# Designing a minibinder for a RelE/ParE family protein

A phenylalanine on a loop between helices is the most distinctive residue of this binding site. The target is a RelE/ParE family plasmid stabilization system protein from Capnocytophaga, or possibly one domain of it.

Target sequence: MGAKDDELRIVWMPKAQIQYLDALLFWMKKTFSRSYSDKIETEVEKIANLLKQTPRIGQKVYDIENTTEELRRVIVLHNFSIYYKIIEDKKEIRFIVFWDNRNDPDELDLN

Starting minibinder, 92 residues: MTLEELVEKLIKIFRQKKNLGQDKRAYESAEVLADFLVENNIELEEAKSIIDFYAQNIKGEDAPEEKIEEYKKELIKLIEELYKEAEEEENQ

Structure prediction before any mutation:
Amino acid sequence: MGAKDDELRIVWMPKAQIQYLDALLFWMKKTFSRSYSDKIETEVEKIANLLKQTPRIGQKVYDIENTTEELRRVIVLHNFSIYYKIIEDKKEIRFIVFWDNRNDPDELDLN
Amino acid sequence: MTLEELVEKLIKIFRQKKNLGQDKRAYESAEVLADFLVENNIELEEAKSIIDFYAQNIKGEDAPEEKIEEYKKELIKLIEELYKEAEEEENQ
């Protein structure tokens, strides 16, 4: 009972949530099916649960912005990245960007 | 994969985008839904009935309960407009 009360919670920032929903829609349209979009959702949920237990498993991102807030990245399904921050004093893991790695890297905005 | 499962997921995506204030992106989701319905030869009145049914029966985790009816009415109106546009394109 008490151990679960210390678990970090996942908070989707609005930008990341919109990027995620857009990715789901894009693949439903492209495949005329929900199967791949469902797989994306399932793997995102698996990664989110893993991060609640092991928040530092993602690779540190050093060169995009200041490093005082510890930005990290995990890969989902080989082709997507979740960029996130750990906010220890609020017990939050904040998803700040959801990115399809096949997109133009010049459009990636981690701010 | 059934048409019903596609419709359910697209309604949930539409509602989440509406709840984030992203009207343009929600409209794009309605466009995809209309495309699926038209491709499956669903007439407009049947499409409206399907949307009405599924919007009422989807769990409300993706949108506030008090907004579900509003978002449903907006989606149905968008689907009506999209069907009209599709008919006009066929007649050109």

The helix leading to the target's Phe32 carries nonpolar Ile18, Leu21, Leu25 and Met28, along with acidic Asp22. The helix after it carries charged Arg34, Asp38 and Glu41. The binder meets this surface mainly with its first two helices.

All structures and binding outcomes here are computational predictions, not measurements. Each trial makes a change in the parent, the best binder so far, and is compared with it.

## Trial 1

Q: What happens on changing the binder's phenylalanine 36 to valine?

A: The change is strongly disfavored by the calculation. Phe36, in helix 2, lies against the target's Met28 and Phe32, whereas the valine variant has no reliable modelled placement. A small, branched side chain probably cannot replace the broad ring beside Phe32.

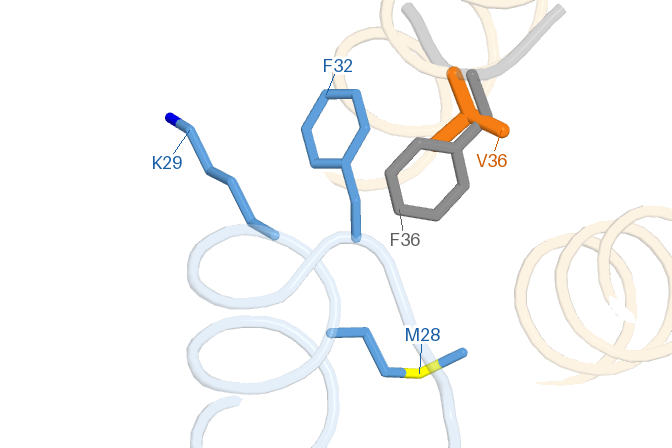
Phenylalanine 36 (gray) to valine (orange), with the target's Met28, Lys29 and Phe32 in blue. Only one of the repeated predictions is pictured each time, with dashes for its possible hydrogen bonds; only those that persist from model to model count as bonds in the text.

## Trial 2

Q: How does leucine 6 to phenylalanine, in helix 1, fare?

A: It is predicted to bind far worse than the parent. Leu6 rests against the target's Ser33 and Arg34. With the ring in this parent, the complex is too uncertain for its contacts to reveal a cause.

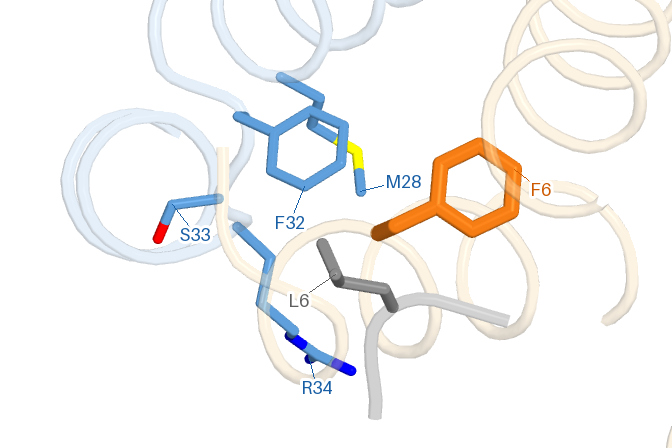
Leucine 6 to phenylalanine, overlaid on the parent's pose, with the target's Met28, Phe32, Ser33 and Arg34.

## Trial 3

Q: What is the effect of asparagine 40 to isoleucine, in helix 2?

A: The variant underperforms badly in silico. Asn40 only grazes the target's Phe32, and the isoleucine variant cannot be placed with confidence. So slight an original contact does not explain the loss, but lying near an aromatic ring evidently does not ensure that a position suits a nonpolar residue.

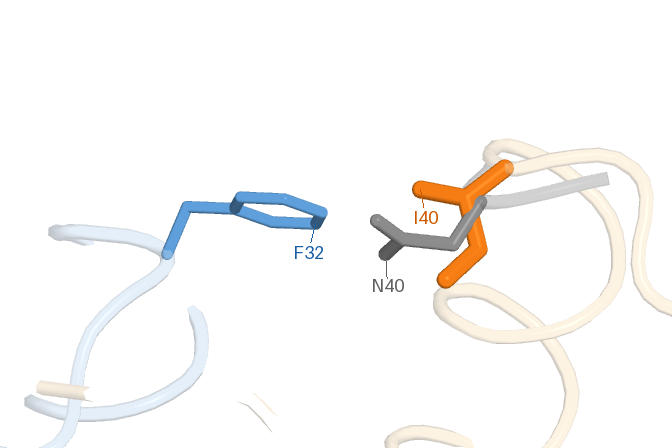
Asparagine 40 to isoleucine, overlaid on the parent's pose, with the target's Phe32.

## Trial 4

Q: How does leucine 20 to methionine compare with the parent?

A: It is far inferior by the score. Leu20, in helix 1, sits against the target's Gln17 and Ile18, and no dependable arrangement emerges with methionine. Both are nonpolar, so leucine's branched, less flexible shape may be what matters.

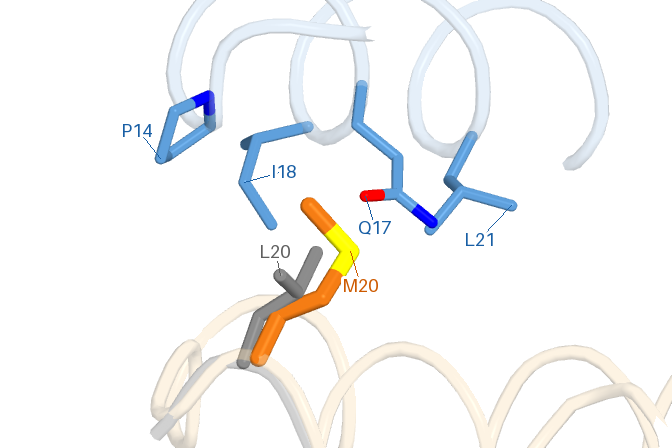
Leucine 20 to methionine, overlaid on the parent's pose, with the target's Pro14, Gln17, Ile18 and Leu21.

## Trial 5

Q: What follows from phenylalanine 36 to isoleucine?

A: This change is expected to hurt greatly. The ring's contacts with the target's Met28 and Phe32 give way to an uncertain complex. Isoleucine is larger than valine and very hydrophobic, which suggests that nonpolar character alone cannot stand in for a flat aromatic face.

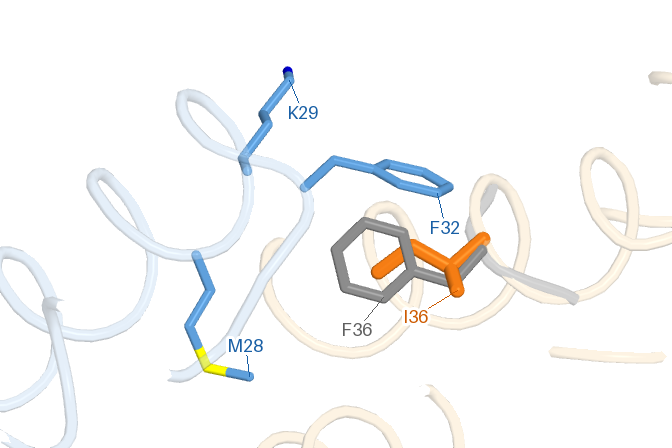
Phenylalanine 36 to isoleucine, overlaid on the parent's pose, with the target's Met28, Lys29 and Phe32.

## Trial 6

Q: What does serine 29 to threonine do in helix 2?

A: The calculation favors it, and Thr29 is carried forward. Both residues touch the target's Leu25. Threonine keeps the hydroxyl and adds a methyl group, which plausibly fits more snugly against the nonpolar leucine.

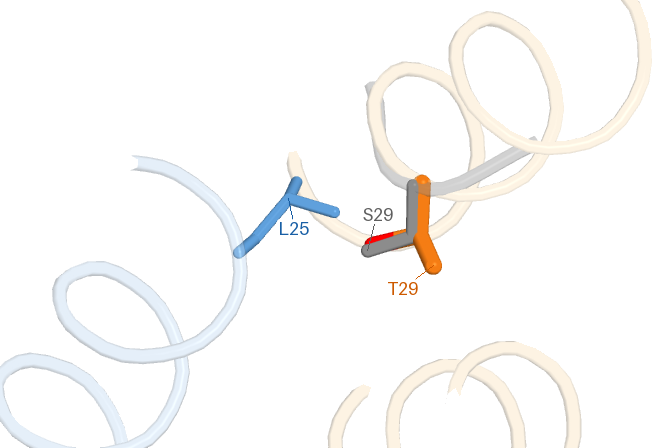
Serine 29 to threonine, with the target's Leu25.

## Trial 7

Q: With Thr29 in the parent, how does leucine 6 to phenylalanine fare?

A: It underperforms by a wide margin in silico. Leu6 still lies against the target's Ser33 and Arg34, and the variant again has no trustworthy placement to interpret. Thr29 alone does not make the ring acceptable.

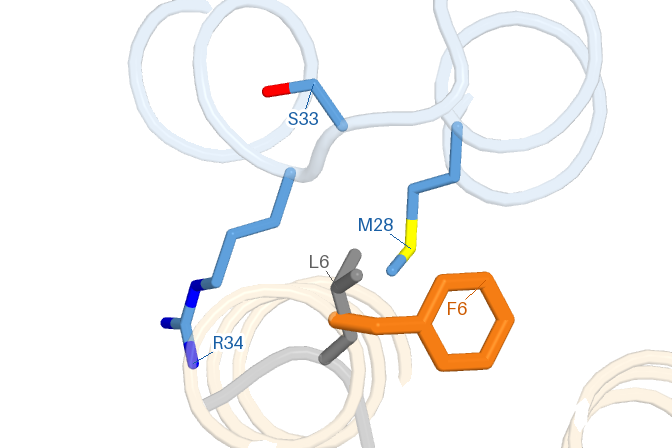
Leucine 6 to phenylalanine, overlaid on the parent's pose, with the target's Met28, Ser33 and Arg34.

## Trial 8

Q: What comes of glutamate 39 to leucine, in helix 2?

A: Much worse binding is predicted. Glu39 leans on the target's Phe32, as a charged residue can through its carbon stem. Leucine might seem a natural partner for that ring, yet it leaves the binder's position unresolved, and the contacts do not say why.

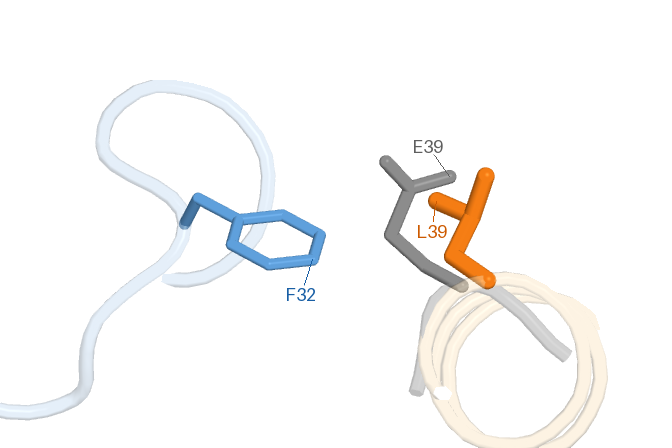
Glutamate 39 to leucine, overlaid on the parent's pose, with the target's Phe32.

## Trial 9

Q: How does lysine 17 to phenylalanine, in helix 1, affect the design?

A: The variant is superior by the score and becomes the parent. Lys17 touches the target's Ile18 and Leu21 and forms a salt bridge with Asp22. Phe17 gives up the bridge and the Ile18 contact, and lies against Leu21 and Asp22. Covering Leu21 with a ring may be worth more than an ion pair that competes with water.

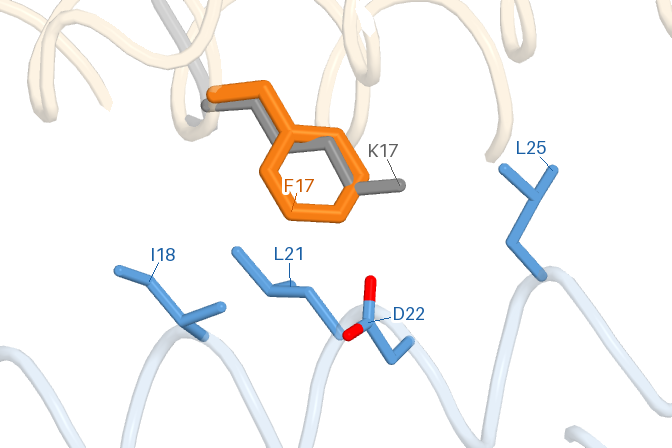
Lysine 17 to phenylalanine, with the target's Ile18, Leu21, Asp22 and Leu25.

## Trial 10

Q: What is the result of phenylalanine 17 to glutamate?

A: The calculation disfavors it heavily. Phe17 covers the target's Leu21 and Asp22, while the glutamate variant finds no convincing fit. It likely suffers both from losing nonpolar surface beside Leu21 and from bringing a negative charge toward Asp22.

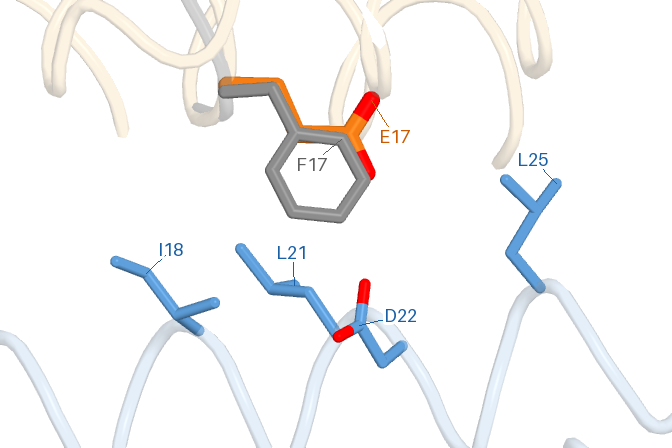
Phenylalanine 17 to glutamate, overlaid on the parent's pose, with the target's Ile18, Leu21, Asp22 and Leu25.

## Trial 11

Q: How does the design respond to phenylalanine 36 to arginine?

A: It is predicted to bind far worse. In this parent Phe36 rests on the target's Phe32. Arg36 instead hydrogen-bonds to the backbone of the target's Lys29 and presses against Arg34, another positive charge.

Elsewhere, the binder's Glu39 leaves Phe32 for a salt bridge with Arg34, and its Leu6 gains contact with Met28. Its Glu5 loses packing against Arg34, as does its Phe17 against Asp22. The new interactions apparently cannot offset charge repulsion and the uncovering of Phe32.

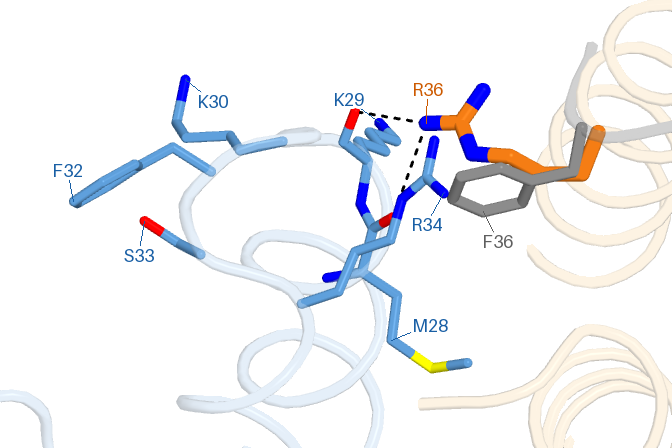
Phenylalanine 36 to arginine, with the target's Met28, Lys29, Phe32 and Arg34.

## Trial 12

Q: Where does glutamate 39 to valine rank?

A: It is about level by the score, so the parent keeps Glu39. Both side chains touch the target's Phe32, suggesting that the charge is dispensable. Leucine's poor result may reflect its shape or its different parent.

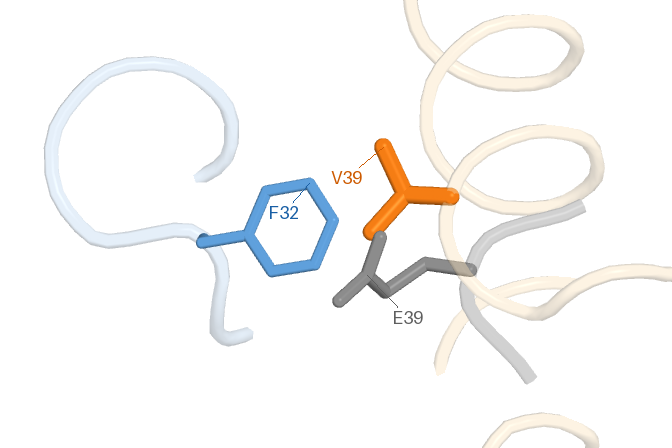
Glutamate 39 to valine, with the target's Phe32.

## Trial 13

Q: What happens with leucine 10 to tyrosine, in helix 1?

A: The change is expected to hurt severely. Leu10 sits against the target's Met28, but the variant binds in a different modelled orientation, with Tyr10 on the target's Ile18. The larger, hydroxyl-bearing ring probably does not fit the original space.

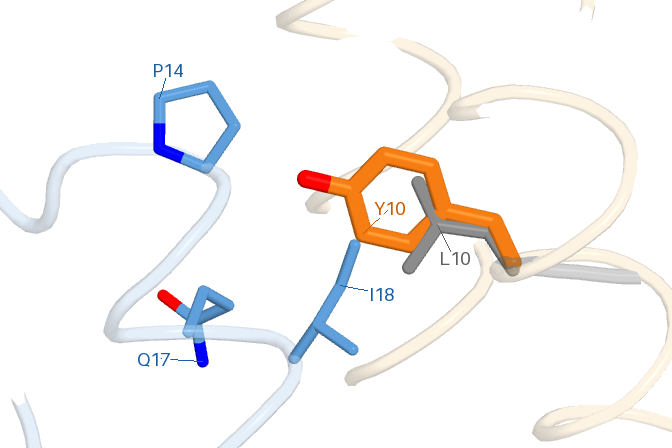
Leucine 10 to tyrosine, with the parent overlaid on the variant's pose and the target's Pro14, Gln17 and Ile18.

## Trial 14

Q: What is the effect of lysine 9 to arginine, in helix 1?

A: The variant underperforms in silico, and Lys9 stays. Either residue touches the target's Met28, hydrogen-bonds to Ser37 and forms salt bridges with Asp38 and Glu41. Arg9 also comes near the target's positive Arg34. Repulsion may contribute, though lysine approaches Arg34 in some other designs too, so this is at most a partial explanation.

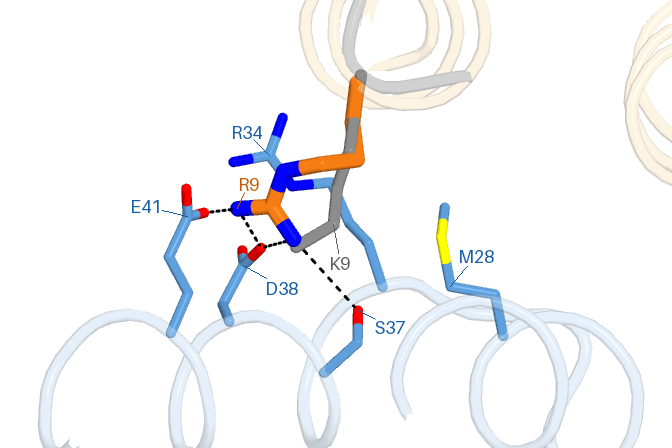
Lysine 9 to arginine, with the target's Met28, Arg34, Ser37, Asp38 and Glu41.

## Trial 15

Q: How does phenylalanine 36 to tyrosine compare?

A: Predicted binding is essentially unchanged, and Phe36 stays. Tyr36 keeps the contact with the target's Phe32 and adds hydrogen bonds to the backbone of Met28 and Ser33, which may merely replace bonds to water. Set beside valine, isoleucine and arginine, this result points to the aromatic ring as the important feature.

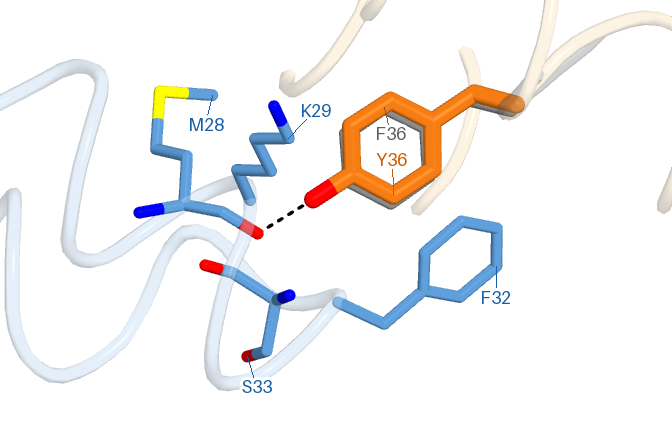
Phenylalanine 36 to tyrosine, with the target's Met28, Lys29, Phe32 and Ser33.

## Trial 16

Q: What comes of phenylalanine 17 to tryptophan?

A: By the score, tryptophan is far inferior. It retains the contacts with the target's Leu21 and Asp22 and also reaches Ile18, but the binder's Leu20 loses its contact with the target's Pro14. The bulkier ring may lever that end of helix 1 away.

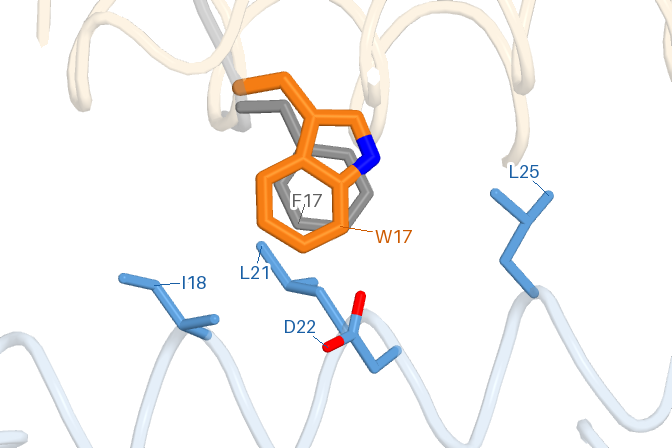
Phenylalanine 17 to tryptophan, with the target's Ile18, Leu21, Asp22 and Leu25.

## Trial 17

Q: With Thr29 and Phe17 in the parent, how does leucine 6 to phenylalanine fare?

A: It outperforms the parent in silico, and Phe6 is carried forward. Here Leu6 only brushes the target's Met28 and Arg34, whereas Phe6 settles against Met28, Phe32 and Ser33. The binder's Asp35 also gains contact with Phe32.

The ring appears to fill a loosely packed spot. This parent differs from that of trial 7 only by Phe17, which perhaps seats helix 1 in a way that accommodates the ring.

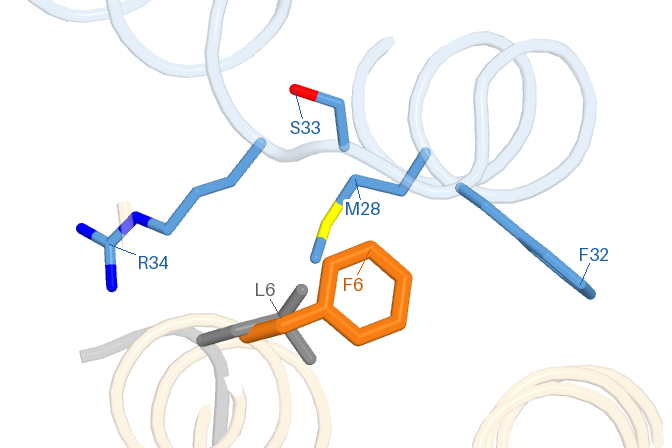
Leucine 6 to phenylalanine, with the target's Met28, Phe32, Ser33 and Arg34.

## Trial 18

Q: What does glutamate 5 to glutamine do in helix 1?

A: It is expected neither to help nor to hurt, so Glu5 remains. Both residues make a backbone hydrogen bond with the target's Arg34, and Gln5 also rests against that residue. The bond survives the loss of charge, which may explain the tie.

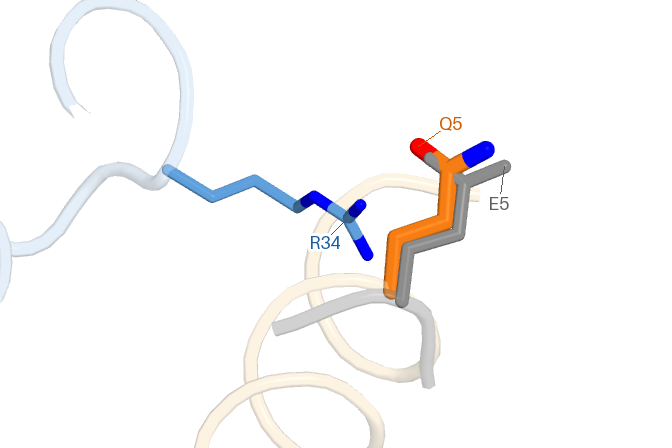
Glutamate 5 to glutamine, with the target's Arg34.

## Trial 19

Q: What follows from isoleucine 13 to lysine, in helix 1?

A: The calculation strongly disfavors it. Ile13 lightly touches the target's Leu21, Leu24, Leu25 and Met28. Lys13 lies along Leu24 and Met28 and forms a salt bridge with Glu41, while the binder's Leu20 loses contact with the target's Pro14. Placing a charge by this nonpolar patch, and disturbing the packing nearby, probably costs more than the bridge returns.

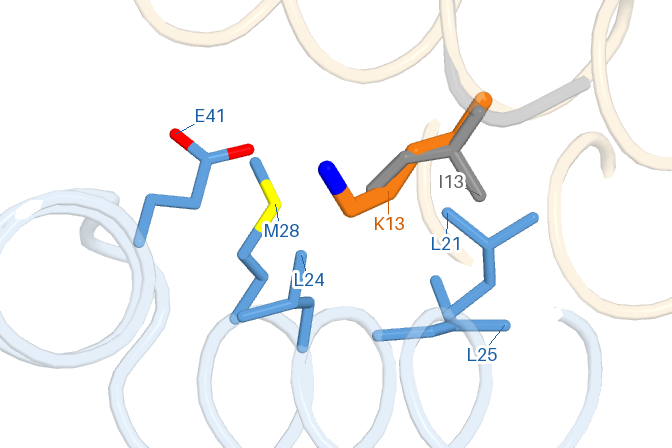
Isoleucine 13 to lysine, with the target's Leu21, Leu24, Leu25, Met28 and Glu41.

## The resulting design

The best design comes from trial 17 and is predicted to bind far better than the start. It combines serine 29 to threonine, lysine 17 to phenylalanine and leucine 6 to phenylalanine.

Final sequence: MTLEEFVEKLIKIFRQFKNLGQDKRAYETAEVLADFLVENNIELEEAKSIIDFYAQNIKGEDAPEEKIEEYKKELIKLIEELYKEAEEEENQ

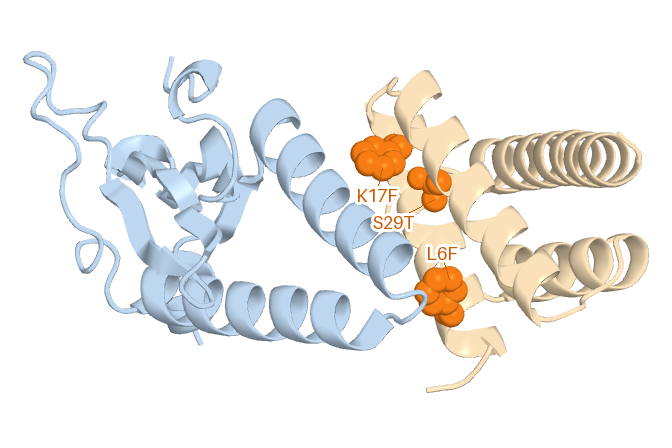
The whole final complex, with the target pale blue, the binder pale orange and the side chains that differ from the start as orange spheres.

## What this target wants from a binder

The predictions favor aromatic rings around the target's Phe32: phenylalanine or tyrosine at binder position 36, and phenylalanine at 6, though the latter only once Phe17 is present. Along the target's nonpolar helix face, they favor phenylalanine at 17 against Leu21, threonine at 29 against Leu25, leucine at 10 against Met28, leucine at 20 against Pro14 and Gln17, and isoleucine over lysine at 13. Lysine is preferred to arginine at 9 for pairing with the target's Asp38 and Glu41. Glutamine at 5 and valine at 39 are tolerated.

The predictions argue against valine, isoleucine or arginine at 36, extra bulk at 10 or 17, and a negative charge at 17. Methionine at 20, leucine at 39 and isoleucine at 40 also fare poorly in the parents tested. Overall, the predictions favor well-sized nonpolar contacts over added hydrogen bonds or salt bridges.